Tuning a helical minibinder against a putative bacterial zinc protease domain

The target is a bacterial protein annotated as containing a putative ATP-dependent zinc protease domain, and the sequence used here may be just one domain of it.

Target sequence: MAKERVKLLIGRKEKVDFPKLRLYGINAKIDTGAYTSAIHCDSIRAVRKGGERFVRFRLLDPSHPAYDGREMRKPLLGRRKVKSSFGQTEYRYIIKTFVEIFGKTHEIELSLCDRSGMEHPILLGRKFIQDKFVVDVSRFDLSRKKRAIEIRGNGALPRRGSADK

The site is built largely from strands, which supply the target's D17, R22, Y24, F98, E100, K104 and T105. Its P19, K20 and R144 lie in helices, and P65, A66 and G103 in loops. The binder has 88 residues and meets this surface with two helices.

Starting design: QSRRGANLSPGERRRIRREIARVLAQLEPLFDELFRLKRREQRIEREGDPGDPDVIRRIAAIEQQLDRVRARINVLVDRLARLRALLQ

Predicted complex (target, then binder):
């Protein structure tokens, strides 16, 4: 008998860590309307070094409390055509990194986005969410609770039986 | 404790920012260790027989180490959040 697959309940926004980006305890929106996760950056440009492609950028912007102005250089995974929240199409550079949430480390692809007026500078998209989480838009910061809420099978809520038999 | 007016002097703000930097510096090696442990676990799972009692025991030991590292990370992340709140 195969083990039943278990997903965790995740809220509309959560606090996460991106250790390779030195962003810890940072707010991220859970965005089921986007396939690829995204992070706001400024000064985004591709460069080559030793025959390899990299992207240089600064995470976030000065209005964000976690901004430190440090320029980063990460291997360029690729470019992706994405549609913005305003319906405009643009190309974004993609990096691969790690995110820590609910006591687990996950690989994640982040598109780098230089957008003014972005309400939520960090978005976790469907590629990251699928097969791991069920989203409850009425909740938030479930990742900061002592216990994660598990959802079995097709997303049915856990059932509590009556007292002992 | 309520702290009305997190209106800190420039010197107090610099002190808090230095402490934030110290916490970030402590978090970095903990995540390096977490990744090292995860890679070791994956290697054992890939190379070992999943029914071998020695493989099972080694995986369990690594999972204990991961739990300890994550507990330390959680303490520091909570401290980081409190320090950032003081600067608001």
């Amino acid at each position: 008998m195969a083990k039943e697959r278990v997903k965790l309940l995740i809220g509309r926004k959560e606090k996460v860590d991106f250790p390779k980006l030195r962003l810890y305890g940072i707010n991220a929106k859970i965005d089921t309307g986007a396939y690829t996760s995204a992070i706001h950056c400024d000064s985004i440009r591709a460069v080559r070094k030793g025959g390899e492609r990299f992207v240089r950028f600064r995470l976030l912007d000065p209005s964000h409390p976690a901004y430190d102005g440090r320029e980063m250089r990460k291997p360029l995974l690729g470019r992706r055509k994405v549609k913005s929240s305003f319906g405009q199409t643009e190309y974004r550079y993609i990096i691969k990194t790690f995110v820590e949430i609910f006591g687990k480390t996950h690989e994640i692809e982040l598109s780098l986005c230089d957008r003014s007026g972005m309400e939520h500078p960090i978005l976790l998209g469907r590629k990251f969410i699928q097969d791991k989480f069920v989203v409850d838009v009425s909740r938030f910061d479930l990742s900061r609770k002592k216990r994660a809420i598990e959802i079995r099978g097709n997303g049915a809520l856990p059932r509590r039986g009556s007292a002992d038999k | 404790q309520s702290r009305r007016g997190a209106n800190l002097s420039p010197g107090e703000r610099r002190r808090i920012r230095r402490e934030i930097a110290r916490v970030l510096a402590q978090l970095e090696p903990l995540f390096d260790e977490l990744f090292r442990l995860k890679r070791r676990e994956q290697r054992i799972e890939r190379e070992g027989d999943p029914g071998d009692p020695d493989v099972i025991r080694r995986i369990a030991a690594i999972e204990q180490q991961l739990d300890r590292v994550r507990a330390r990370i959680n303490v520091l992340v909570d401290r980081l959040a409190r320090l950032r709140a003081l600067l608001q």

All structures and outcomes below are model predictions that have not been checked by experiment.

At the start, the binder's first helix rests L24 and L27 on the target's Y24, sets F31 and F35 against the region around the target's P19, and pairs D32 with the target's K20. The second helix contributes R70, D78, L80 and R84. Every change is made to the binder, and each candidate is built on and compared with the best design so far.

The first candidate is R84Y, and predicted binding is weaker. R84, on the second helix, hydrogen bonds to the backbone of the target's Y24. Tyrosine is stiffer and uncharged, and may be unable to reach the same spot. The model cannot place this candidate reliably, so its new contacts are unknown.

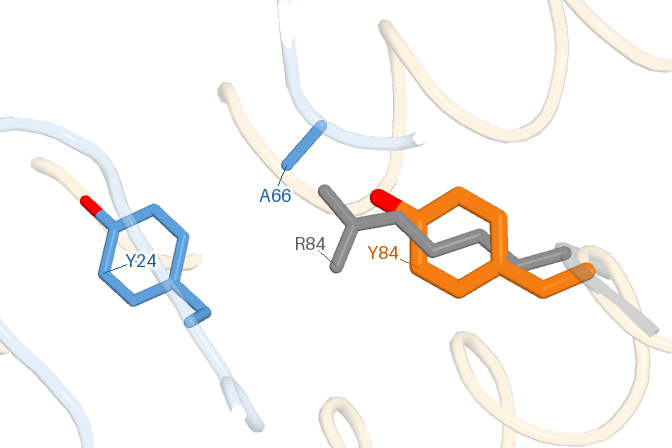
R84Y near the target's Y24 and A66, with the candidate overlaid on the earlier pose, the old side chain in gray, the new one in orange and target residues in blue. Here and below, any dashes link polar atoms that lie close in one sampled model; the text counts only contacts that most of the models share.

With E28M, predicted binding is much weaker. E28, on the first helix, only grazes the target's R22 and Y24, and no dependable arrangement emerges with methionine. Losing a negative charge near R22 may matter, but such light contact does not account for so large a drop.

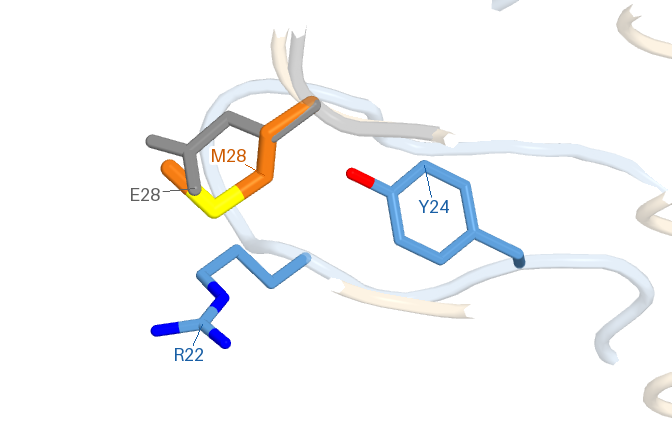
E28M beside the target's R22 and Y24, overlaid on the earlier pose.

F31A+L34P gives weaker predicted binding. Both positions are on the first helix, where F31 lies against the target's D17, P19, Y24 and E100, and L34 brushes its E100 and T105. Alanine removes most of a hydrophobic side chain, and proline tends to disrupt a helix. The resulting placement is uncertain, and either change could be responsible.

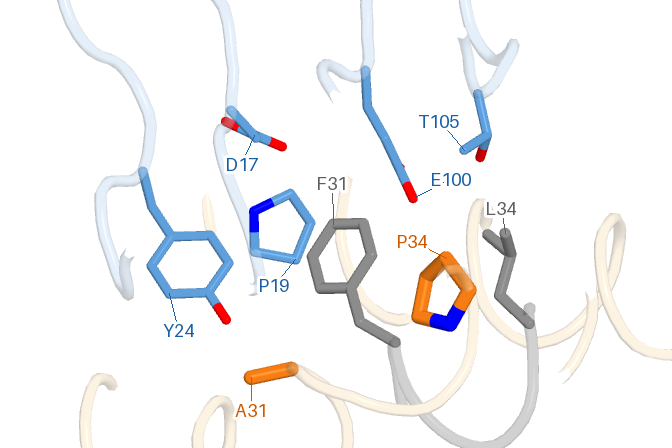
F31A+L34P with the target's D17, P19, Y24, E100 and T105.

For L34H+D78Q, predicted binding is much weaker. Histidine puts a polar ring where leucine sat near the target's E100 and T105. On the second helix, glutamine removes the charge that D78 uses in a salt bridge with the target's R144. The model settles on no clear binding mode, and the two effects cannot be separated.

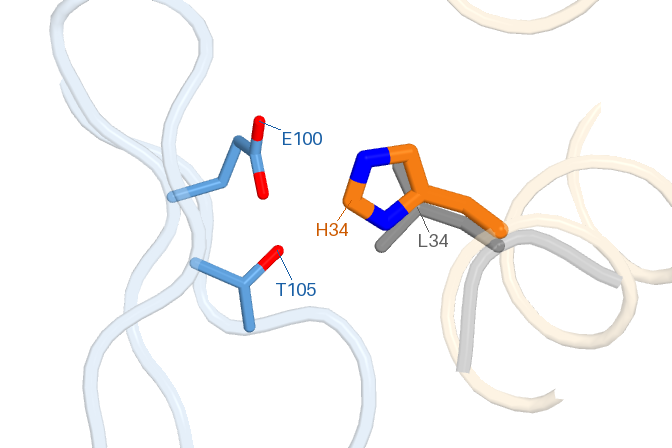
L34H near the target's E100 and T105, overlaid on the earlier pose.

R70I makes predicted binding weaker. R70 forms a salt bridge with the target's E100 and lies against G103, hydrogen bonding to its backbone. An isoleucine side chain offers neither charge nor hydrogen bonds, which probably explains the loss, although its own position against the target is unresolved.

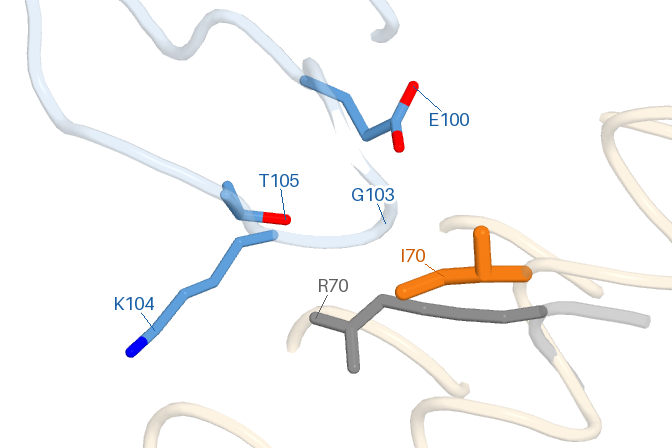
R70I with the target's E100, G103, K104 and T105.

Next is K38Y, for which predicted binding is much stronger. K38, on the first helix, has no lasting contact with the target, whereas tyrosine settles against the target's F98 and T105. A broad ring seems well suited to covering this aromatic patch, extending the surface begun by the binder's F35 one turn away. Elsewhere, the binder's V77 gains contact with the target's Y24, and its F31 loses contact with E100. K38Y is carried forward into the best design so far.

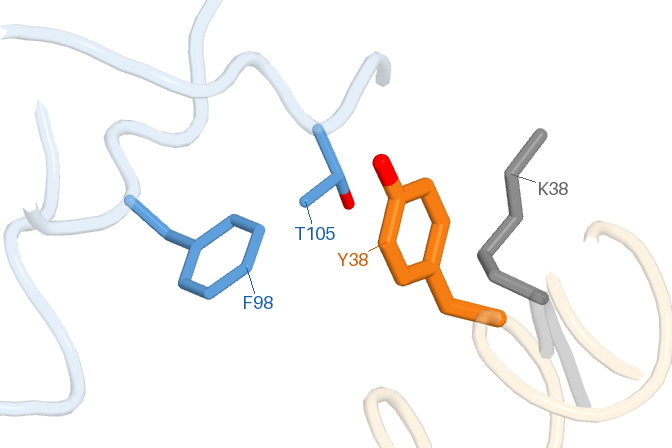
K38Y with the target's F98 and T105.

E47Q leaves predicted binding essentially unchanged. Neither glutamate nor glutamine at this first-helix position contacts the target consistently, so the charge here appears to matter little. The change is not kept.

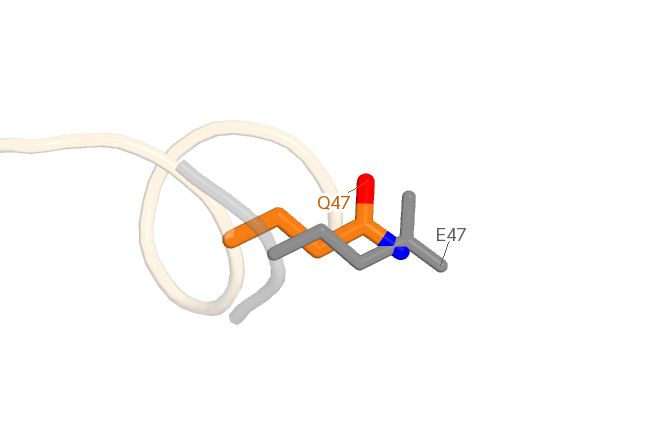
E47Q, with no target residue close enough to be drawn.

Under L34F, predicted binding is much weaker. Leucine makes only glancing contact with the target's E100 and T105, and the phenylalanine candidate has no trustworthy placement. This is the first change at 34 made alone. It suggests that the space is too tight for a ring, which would also fit the histidine result, and that light contact need not mean spare room.

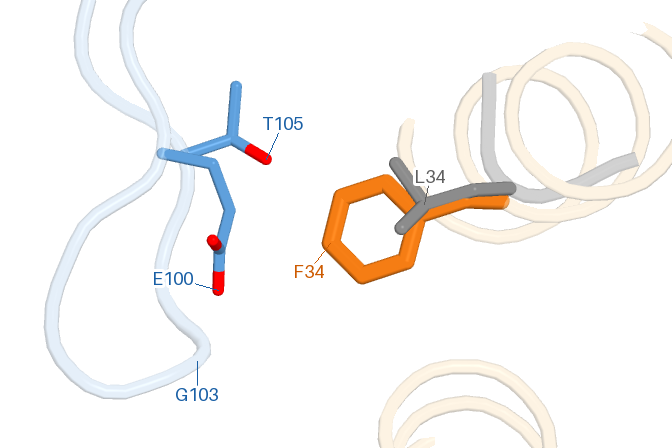
L34F with the target's E100, G103 and T105.

F35Y adds a single hydroxyl, and predicted binding is much weaker. F35 nestles among the target's P19, K20, F98 and T105, but tyrosine keeps only F98. The binder's Y38 also loses its contact with F98. The binder's F31 regains the target's E100, and its R39 no longer sits near the like-charged K20, but these shifts do not compensate. The hydroxyl probably fits poorly in this snug, largely nonpolar spot and disturbs the neighboring ring too.

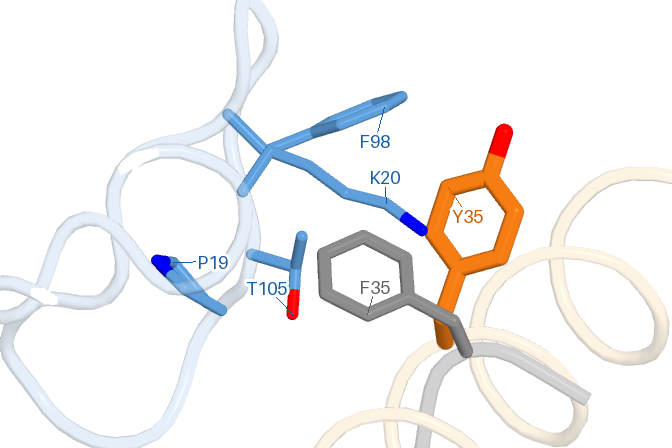
F35Y with the target's P19, K20, F98 and T105.

R70K keeps the positive charge, yet predicted binding is much weaker. In the best design so far, R70 hydrogen bonds to the target's T105 as well as engaging E100 and G103. Lysine's contacts cannot be read with confidence. Taken with R70I, the result suggests that the position depends on arginine's reach and its flat tip, which can donate hydrogen bonds in several directions at once.

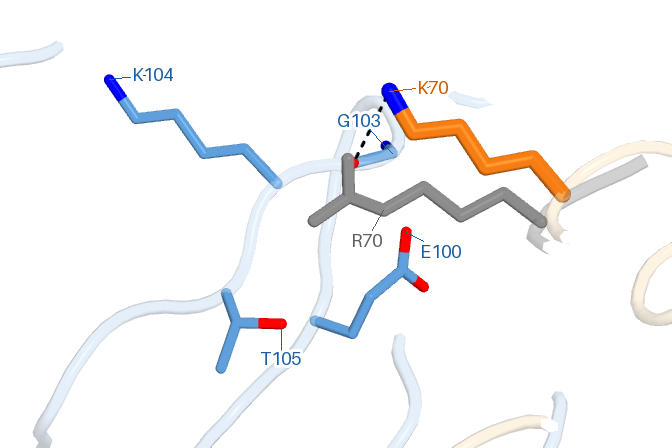
R70K with the target's E100, G103, K104 and T105.

Predicted binding for L34K+F35V is much weaker. Lysine might in principle pair with the target's nearby E100, but the model finds no convincing complex. Valine is probably too short to replace F35 across the target's P19, K20, F98 and T105. Both positions have already proved sensitive alone, so neither can be singled out.

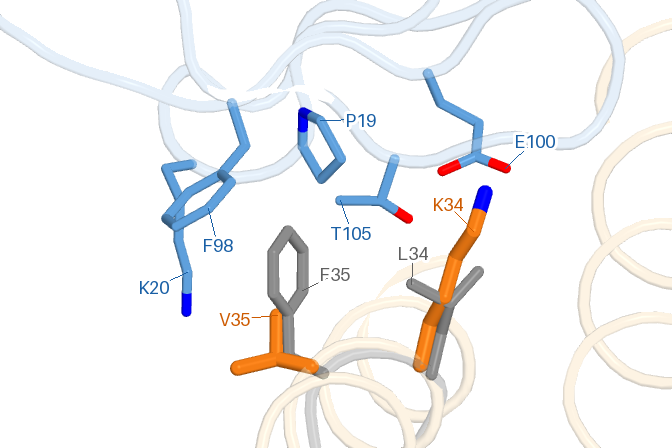
F35V and L34K with the target's P19, K20, F98, E100 and T105, overlaid on the earlier pose.

With E45R+N74Q, predicted binding is stronger. On the second helix, N74 hardly reaches the target's R144, while glutamine, one methylene longer, forms a hydrogen bond to it. Position 45, on the first helix, has no persistent target contact before or after. The new bond is a plausible explanation, but the charge reversal could act indirectly, and neither change is tested alone. Both join K38Y in the best design so far.

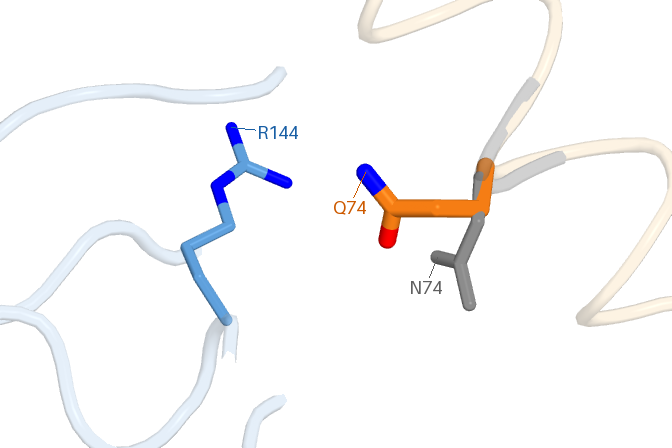
N74Q with the target's R144.

F31W+L80Y makes predicted binding much weaker. Tryptophan keeps the contacts of F31 with the target's D17, P19 and Y24 and adds E100, while tyrosine at 80 lies against the target's Y24 as leucine did. Elsewhere, the binder's E28 loses a salt bridge with the target's R22, and its R84 loses contact with P65. The bulkier pair may prop the binder away from these partners, though it is unclear which change does more.

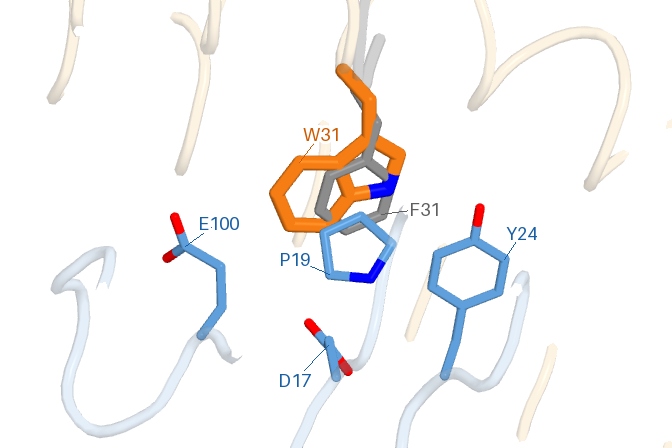
F31W with the target's D17, P19, Y24 and E100.

For F31V, predicted binding is stronger. Valine gives up the contact with the target's D17 but keeps P19 and Y24. A compact hydrophobic side chain may let the helix seat more comfortably without pressing a ring against a charged residue. The earlier alanine came with a proline, so it does not show how small this position can be. F31V is carried forward.

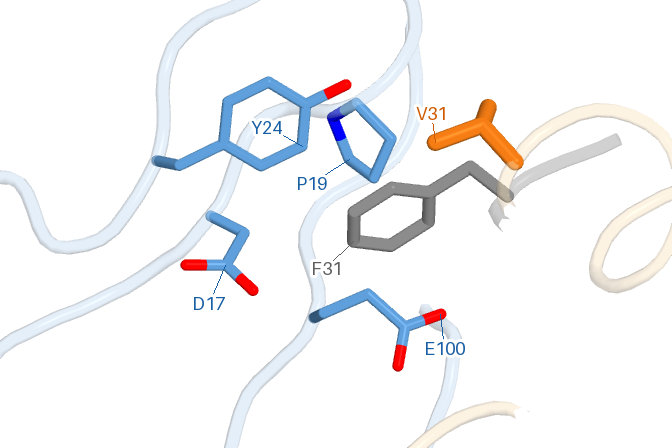
F31V with the target's D17, P19, Y24 and E100.

With F35H, predicted binding is much weaker. Histidine keeps the target's K20 and F98 but loses P19 and T105. The binder's V31 trades the target's Y24 for K20, and its R70 loses contact with K104. A salt bridge from the binder's D32 to the target's K20 returns, and its R39 is no longer close to that lysine, but this is not enough. As with tyrosine, a more polar ring seems a poor match for the pocket.

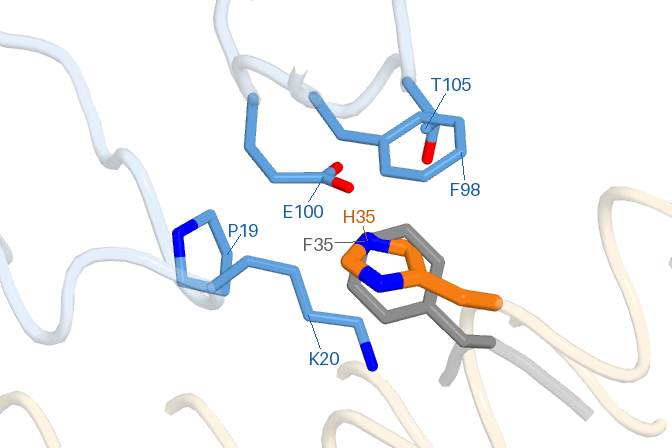
F35H with the target's P19, K20, F98, E100 and T105.

The best design overall carries F31V+K38Y+E45R+N74Q. Its predicted binding is much stronger than that of the starting design, and the model is confident about its interface.

Final design: QSRRGANLSPGERRRIRREIARVLAQLEPLVDELFRLYRREQRIRREGDPGDPDVIRRIAAIEQQLDRVRARIQVLVDRLARLRALLQ

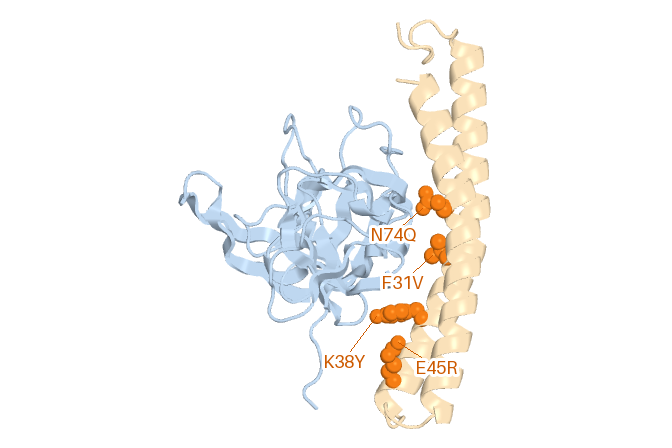
The whole final complex, with the target in pale blue, the binder in pale orange and the side chains that differ from the start as orange spheres.

Against this target, the predictions favor a hydrophobic stripe with closely matched side-chain sizes. The binder's L24, L27, V31, V77 and L80 gather around the target's Y24, with valine preferred to phenylalanine at 31. Phenylalanine at 35 covers the target's P19, K20, F98 and T105, and tyrosine at 38 extends the cover over F98 and T105. Leucine at 34 fits beside the target's E100.

Around this stripe, the predictions favor arginine at 70 for the target's E100, G103 and T105, glutamate at 28 near its R22, and arginine at 84 by its P65 and A66. D78 holds a salt bridge with the target's R144. Glutamine at 74 is supported only together with R45, and its hydrogen bond is not among the final design's contacts. The predictions argue against polar rings at 35, a bulky ring at 34, lysine or isoleucine at 70, methionine at 28, tyrosine at 84, and enlarging 31 and 80 together.